# Fitting an antibody to Microcystis cytidine deaminase

This site on Microcystis cytidine deaminase poses a mixed chemical problem. A glutamine-rich loop offers hydrogen bonds, acidic and basic side chains lie close together, and nonpolar groups sit beside them. An antibody Fv has to accommodate all three at once.

Target: MTLSEQERQQLCDTAREVAKLSYSPYSRFRVGAAVLTDKKIYAGTNVENASYGLSLCAERATLAQIIAAGDREVRAIAIACIDGKNDISQLTPCGACRQWIAELAPQAEIIVCGTQQNYRFNLSDLLPFSFRF

Starting Fv: VH: DVQLQESGPSLVKPSQTLSLTCSVTGDDISHQAWSWIRKFPGNRLEYMGYVGYDGDSGYNPSLKSRISITRDTSKNQYYLDLNSVTTEDTATYYCANGELEYWGQGTLVTVSA VL: DIVLTQSPATLSVTPGNSVSLSCRASQSVGNLLHWYQQKSHESPRLLIKYAKRLESGIPSRFSGSGSGTDFTLSINSVETEDFGMYFCQQPIKNPYTFGGGTKLEIK

Here is the predicted structure of the unmutated complex.
């Protein structure tokens, strides 16, 4: 479903604001996610662990909240990192997050909120973990 | 709904600073990035740089020593300053949003003695 | 910088015929390639984002294809309003760059 530019802007602002609450002591990169459903906006952050395999991406943390709230109809997922200058290769969903999005929100618009612009993908457009084309 | 309008001088002398203003209506400029692009005679387009949603700027490395892009959120305007111009800086200058979806009409700036 | 090379530099076409415009990137840009039209005395107009996504209000005779380094803009049954300049643009790395353009003109 197509979002308005106002909705995209609100989601990116929300993702940037919630990123300030991130638990990211190891990478020091604070990441936020804002997810729009038919009902409301959910927000979440990355939660790191000293064992990096146990870390939780902002996208997955937010999708878990939505399921726990009994909500299902995800329209959009916005992701932002507020530390450093990030290019798109650093902000696209990782493989685990892509699998969760495929399962739980296959039709959602994915918004990568960058400093220079916001990027808009659907799931079929998702790039690998880096832009090594 | 979003409209951008360039303003500034149409003639600038070599070695001076080219200063342009982009006035934005229909959106709050603090919520996204805003860009400057120029089109040279002969139809070559050059991305010059931007001011980001956070107020930091990024520039084309070819211009980095001469360019400044800033904003004033209270006036909903952003600005281009290009120092030490030469005749090679003669171009039509466009303002645009960060995604390059909304463009101003463009303003021709001629650099001539 | 990522160099975008467009060919041909000029295309002459009789209205009603179809054309293809090429854009080749010096390194992979994935699907991050956009197409713009610029008619005389107008600002650039976004036609296609992400190689293939037609923007709202753009006629369906326009289409885009390609990924990585090789991209094509196709215009089926060119109309007189389609004449002008066409540019490809990459937003993957700063500085954003444009192709040198293809001029579409009446034969």
């Amino acid at each position: 479903m197509t979002l308005s530019e106002q909705e995209r802007q609100q989601l990116c602002d929300t993702a940037r604001e919630v990123a300030k609450l991130s638990y990211s002591p190891y990478s020091r990169f604070r990441v936020g996610a804002a997810v729009l459903t038919d009902k409301k906006i959910y927000a979440g952050t990355n939660v790191e662990n000293a064992s990096y395999g146990l870390s939780l991406c902002a996208e997955r943390a937010t999708l878990a909240q939505i399921i726990a709230a009994g909500d299902r109809e995800v329209r959009a997922i916005a992701i932002a990192c507020i530390d450093g200058k990030n290019d798109i290769s650093q902000l696209t969903p990782c493989g685990a997050c892509r699998q969760w999005i495929a399962e739980l929100a296959p039709q959602a618009e994915i918004i990568v909120c960058g400093t220079q612009q916001n990027y808009r993908f659907n799931l079929s457009d998702l790039l690998p973990f880096s832009f090594r084309f | 709904d979003v409209q951008l309008q360039e303003s500034g001088p149409s003639l600038v002398k070599p070695s001076q600073t080219l200063s342009l203003t982009c006035s934005v209506t229909g959106d709050d400029i603090s919520h996204q990035a805003w860009s400057w692009i120029r089109k040279f005679p002969g139809n070559r387009l050059e991305y010059m740089g931007y001011v980001g949603y956070d107020g930091d700027s990024g520039y084309n490395p070819s211009l980095k020593s001469r360019i400044s892009i800033t904003r004033d959120t209270s006036k909903n305007q952003y600005y281009l300053d290009l120092n030490s111009v030469t005749t090679e800086d003669t171009a039509t200058y466009y303002c645009a949003n960060g995604e390059l979806e909304y463009w101003g009409q463009g303003t021709l700036v001629t650099v001539s003695a | 910088d990522i160099v975008l090379t467009q060919s041909p530099a000029t295309l002459s076409v009789t209205p009603g015929n179809s054309v293809s415009l090429s854009c080749r990137a010096s390194q992979s840009v994935g699907n991050l390639l956009h197409w713009y039209q610029q008619k005389s005395h107008e600002s650039p107009r976004l036609l296609i984002k992400y190689a293939k996504r037609l923007e709202s209000g753009i006629p369906s005779r326009f289409s885009g294809s390609g990924s990585g380094t090789d991209f094509t803009l196709s215009i089926n049954s060119v109309e007189t309003e389609d004449f002008g300049m066409y540019f490809c643009q990459q937003p993957i790395k700063n500085p954003y760059t444009f192709g040198g353009g293809t001029k579409l003109e009446i034969k």

Numbering runs sequentially along each chain. All structures and binding changes here are computed predictions, unconfirmed by measurement. Each mutant is built on, and compared with, the best design so far, called the working design.

## Heavy-chain G98S + E99Q

Introduced together, G98S + E99Q improve the predicted affinity. In CDR-H3, Ser98 hydrogen-bonds to the backbone of target Gln116. Glu99 sat near the like-charged target Glu5, whereas neutral Gln99 hydrogen-bonds to target Arg120 and the Asn118 backbone. Relieved repulsion and new bonds plausibly both help, though the pose also shifts. Both swaps are carried forward.

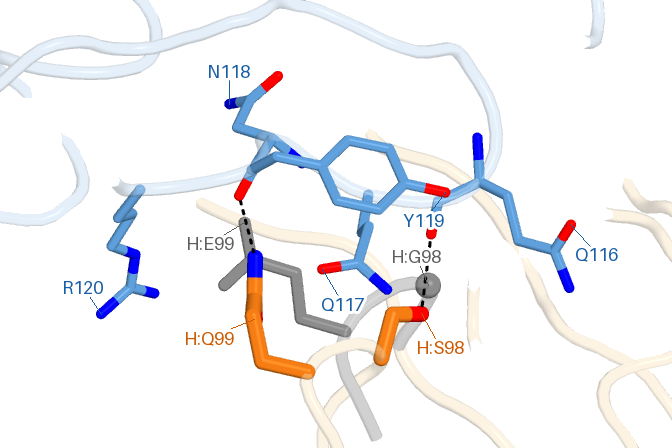
Heavy-chain G98S + E99Q, with old side chains gray, new ones orange, and target Gln116 through Arg120 blue. The close-ups each come from a single predicted structure, whose polar contacts are dashed; the text follows the consensus of the predictions, so the two can differ.

## Heavy-chain A33G

The A33G mutant seems, in the model, to bind more strongly than the working design. Either residue only grazes the target from CDR-H1, but heavy-chain Tyr53 and Asp54 now meet target Thr115, Tyr53 through a backbone-to-backbone hydrogen bond. Removing the methyl may let CDR-H2 settle closer. Gly33 is kept.

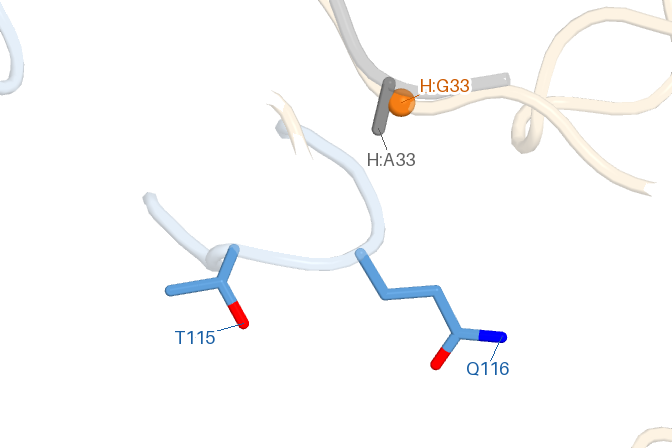
Heavy-chain A33G beside target Thr115 and Gln116.

## Heavy-chain Y53R + light-chain N94L

Computed for Y53R + N94L: far weaker binding, with no reliable placement. Tyr53 lay against target Gln9, Arg16 and Thr115, and Asn94 in CDR-L3 hydrogen-bonded to target Gln116. Arginine could repel Arg16, and leucine's side chain cannot hydrogen-bond; either might be responsible.

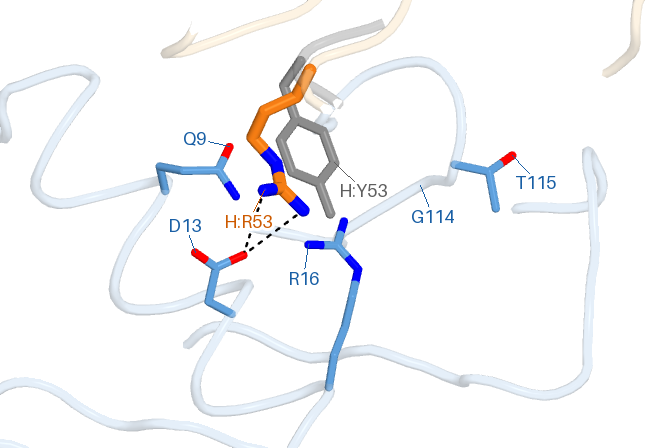
Heavy-chain Y53R with target Gln9, Arg16 and Thr115.

## Heavy-chain D28S

With D28S in place, predicted binding is about the same. Neither side chain at this CDR-H1 position touches the target consistently, so its charge probably matters little. Asp28 stays.

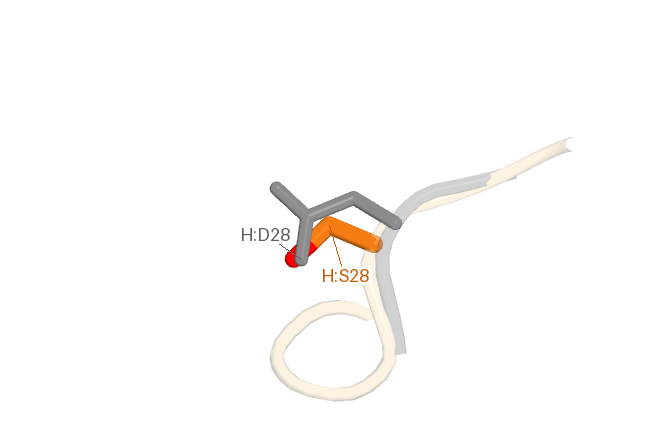
Heavy-chain D28S, with no target residue near enough to draw.

## Heavy-chain S98Y + light-chain N94L

Together, S98Y + N94L severely compromise the predicted affinity and leave the pose uncertain. Ser98 and Asn94 both hydrogen-bonded to target Gln116, and a tyrosine ring may not fit the serine's space. N94L has now appeared in two unfavorable mutants, but never alone.

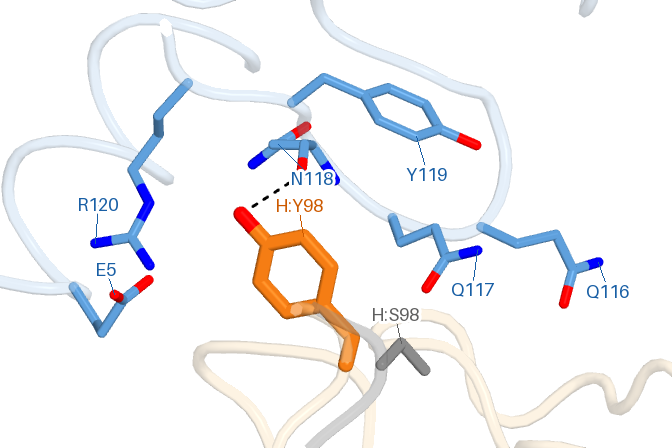
Heavy-chain S98Y with target Glu5 and Gln116 through Arg120.

## Heavy-chain D54G

The D54G mutant appears to have lower computed affinity than the working design. The contact of Asp54 with target Thr115 disappears, and neighboring Tyr53 loses its backbone bond to Thr115, despite gaining a bond to target Asp13. A flexible glycine may loosen CDR-H2.

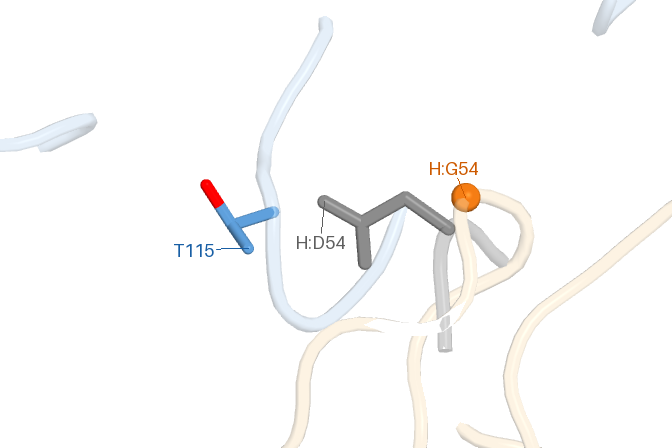
Heavy-chain D54G near target Thr115.

## Heavy-chain H31Y + light-chain R53Y

The prediction for H31Y + R53Y is weaker binding. Tyr31 adds contact with target Gln9 and a hydrogen bond to Gln6. In CDR-L2, Tyr53 bonds to the target backbone at Ser124 instead of Arg120, but forfeits the arginine's salt bridge to Asp125. That loss may outweigh the gains.

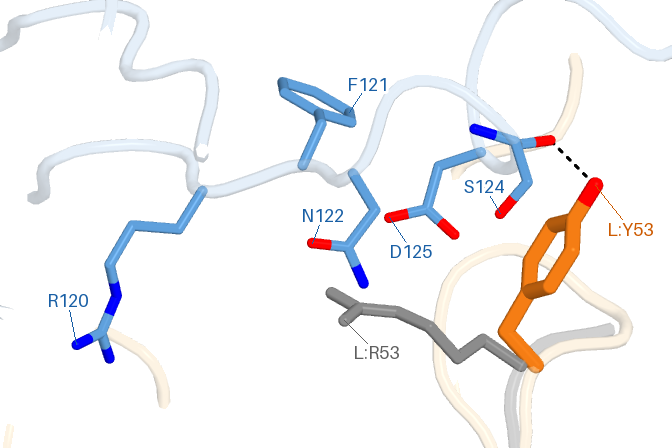
Light-chain R53Y with target Arg120, Ser124 and Asp125.

## Heavy-chain G52L

With G52L in place, modelled binding is far weaker, and no convincing complex emerges. Gly52 only brushed target Thr115, so there is little contact to lose. More likely, leucine crowds the interface or distorts CDR-H2.

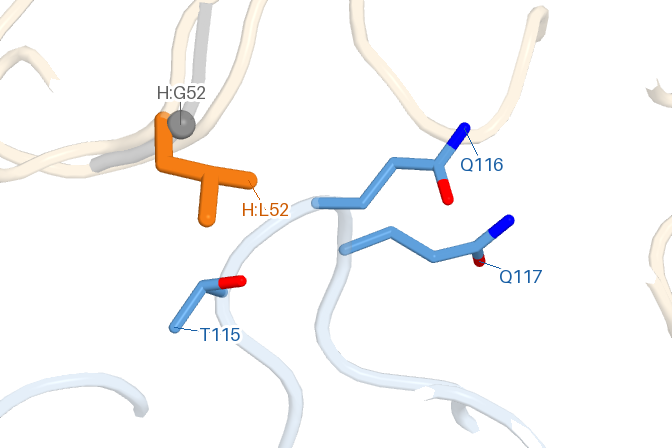
Heavy-chain G52L laid onto the working design's pose, with target Thr115, Gln116 and Gln117.

## Heavy-chain Q99D + light-chain N31F

Introduced into the binder, Q99D + N31F lower the predicted affinity. Asp99 loses the bond to the target's Asn118 backbone and puts negative charge back near Glu5. In CDR-L1, Phe31 loses the asparagine's bond to the backbone of target Asp125. Either change could explain the decline.

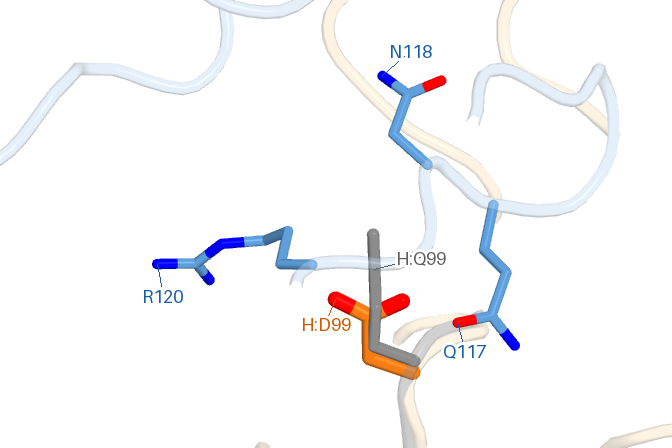
Heavy-chain Q99D with target Gln117, Asn118 and Arg120.

## Light-chain Y50I + P91L

The Y50I + P91L mutant looks far weaker in the calculation, with no dependable pose. Tyr50 in CDR-L2 covered target Arg120, Phe121 and Asp125, while the Pro91 backbone in CDR-L3 bonded to target Tyr119. Losing the flat ring or proline's rigidity could disturb this fit.

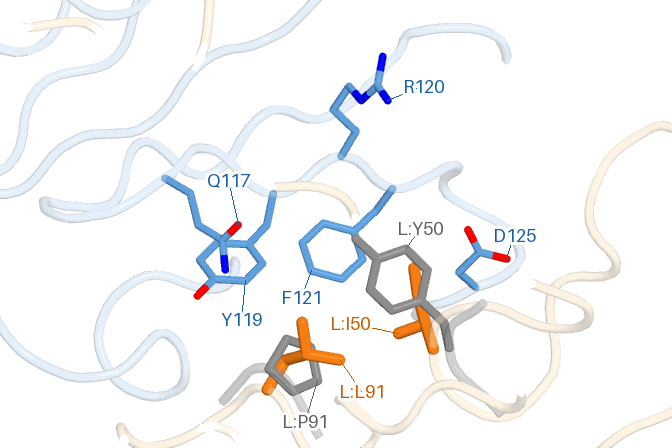
Light-chain Y50I + P91L with target Tyr119, Arg120, Phe121 and Asp125.

## Heavy-chain Y50H

Computed for Y50H: much weaker binding and an unresolved pose. Tyr50 in CDR-H2 rested against target Gln116. The smaller, more polar histidine may support that glutamine poorly, though this contact alone hardly explains so large a drop.

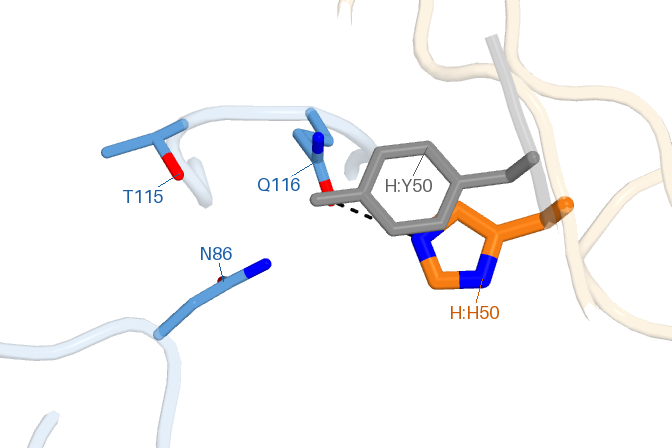
Heavy-chain Y50H with target Asn86, Thr115 and Gln116.

## Light-chain G30N + L32W

With G30N + L32W in CDR-L1, predicted binding is stronger. Leu32 touched target Ile88 and Phe121; Trp32 also reaches Ser89, Tyr119 and Phe129. Asn30 meets Phe129 too, where glycine made no lasting contact. Fuller coverage of this largely nonpolar patch probably offsets light-chain Tyr50 losing hold of target Arg120. The pair joins the working design, with their separate contributions unknown.

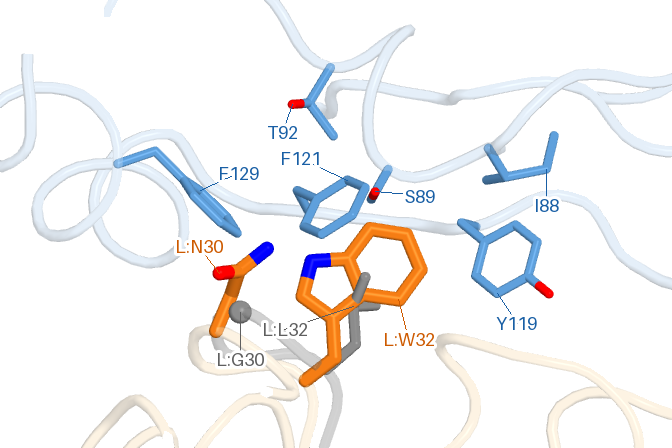
Light-chain G30N + L32W with target Ile88, Ser89, Tyr119, Phe121 and Phe129.

## Heavy-chain S98A

On its own, S98A compromises the predicted affinity. Ala98 still touches target Gln117, but the hydrogen bonds to Gln116 and Gln117 are gone. Because this swap removes only a hydroxyl, it suggests that serine contributes more than small size.

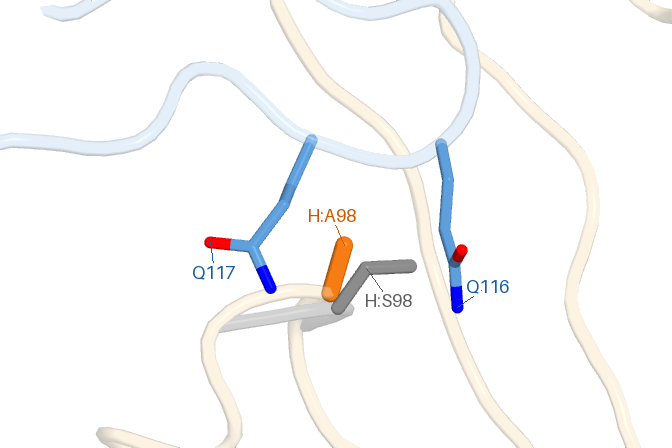
Heavy-chain S98A beside target Gln116 and Gln117.

## Heavy-chain Y50G + light-chain R53Y

By the model, Y50G + R53Y binds far less strongly, and its placement is unclear. Glycine removes the ring against target Gln116, and tyrosine removes the charge that paired with target Asp125. Both losses echo earlier mutants, and both may contribute.

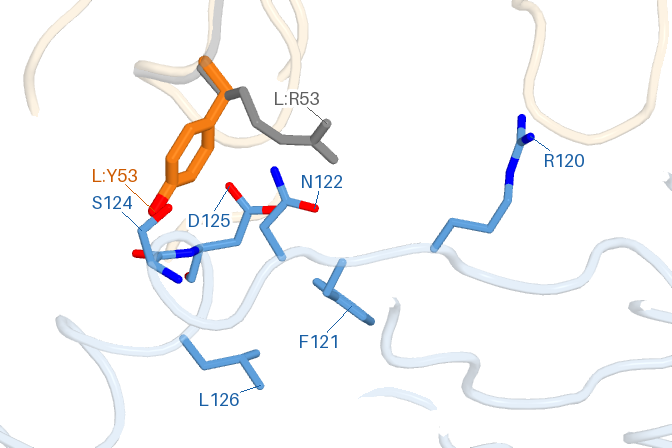
Light-chain R53Y laid onto the working design's pose, with target Arg120, Asn122 and Asp125.

## Light-chain Y50H + R53Y

The calculation for Y50H + R53Y gives far weaker binding. His50 bonds to the target's Arg120 backbone but loses Phe121, while Tyr53 merely skims Asp125, without a salt bridge. Heavy-chain His31 also loses target Glu5 and Gln6, suggesting that the disturbance spreads across the interface.

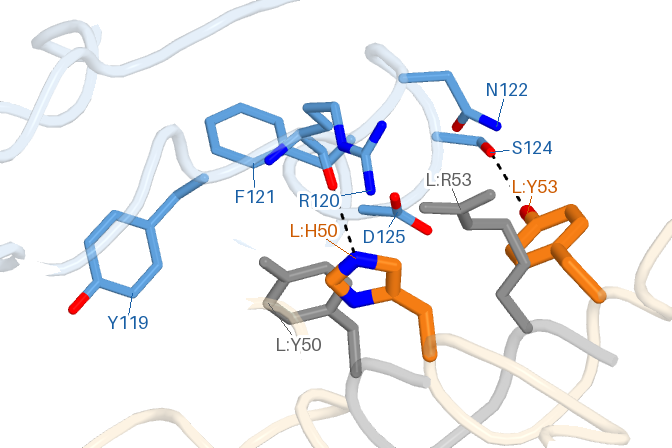
Light-chain Y50H + R53Y with target Arg120, Phe121, Asn122 and Asp125.

## Heavy-chain D54R + light-chain Y50R

With D54R + Y50R in place, expected binding is far weaker, and no trustworthy pose is found. Asp54 lay at the edge of target Thr115, and Tyr50 against target Phe121 and Asp125. The arginines may be repelled by target Arg16 and Arg120, or the missing ring may matter more.

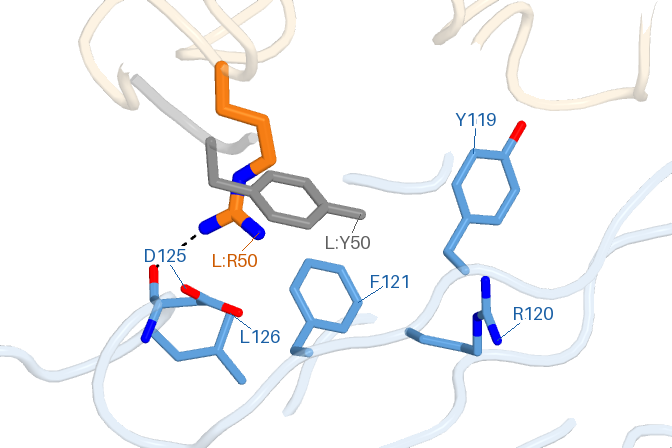
Light-chain Y50R with target Arg120, Phe121 and Asp125.

## The resulting design

The best design carries heavy-chain A33G + G98S + E99Q and light-chain G30N + L32W. Its predicted binding is far better than the starting Fv's, with moderate confidence in the interface.

Final Fv: VH: DVQLQESGPSLVKPSQTLSLTCSVTGDDISHQGWSWIRKFPGNRLEYMGYVGYDGDSGYNPSLKSRISITRDTSKNQYYLDLNSVTTEDTATYYCANSQLEYWGQGTLVTVSA VL: DIVLTQSPATLSVTPGNSVSLSCRASQSVNNWLHWYQQKSHESPRLLIKYAKRLESGIPSRFSGSGSGTDFTLSINSVETEDFGMYFCQQPIKNPYTFGGGTKLEIK

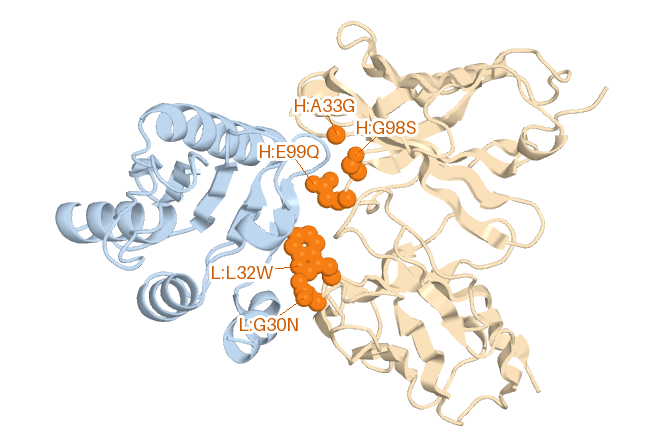
The final complex, with the target pale blue, the binder pale orange, and changed side chains as orange spheres.

## What this target wants

Around the target's Thr115 to Asn118, the predictions favor close, neutral hydrogen bonding: serine at heavy-chain 98 and glutamine at 99, with light-chain Asn94 and Tyr96 retained. They favor glycine at heavy-chain 33 and 52, tyrosine at 50, and Asp54 beside Tyr53, which meets the target backbone.

On the light chain, they favor a large aromatic Trp32, accompanied by Asn30, over the target's Ile88, Tyr119, Phe121 and Phe129. They also favor keeping Tyr50 against Phe121 and Arg53 paired with Asp125, although neither was changed alone.

The predictions argue against acid at heavy-chain 99 near target Glu5, bulk at heavy-chain 52 and possibly 98, and replacing either chain's Tyr50. Evidence from single swaps is the firmest, since a paired result cannot be assigned to one partner.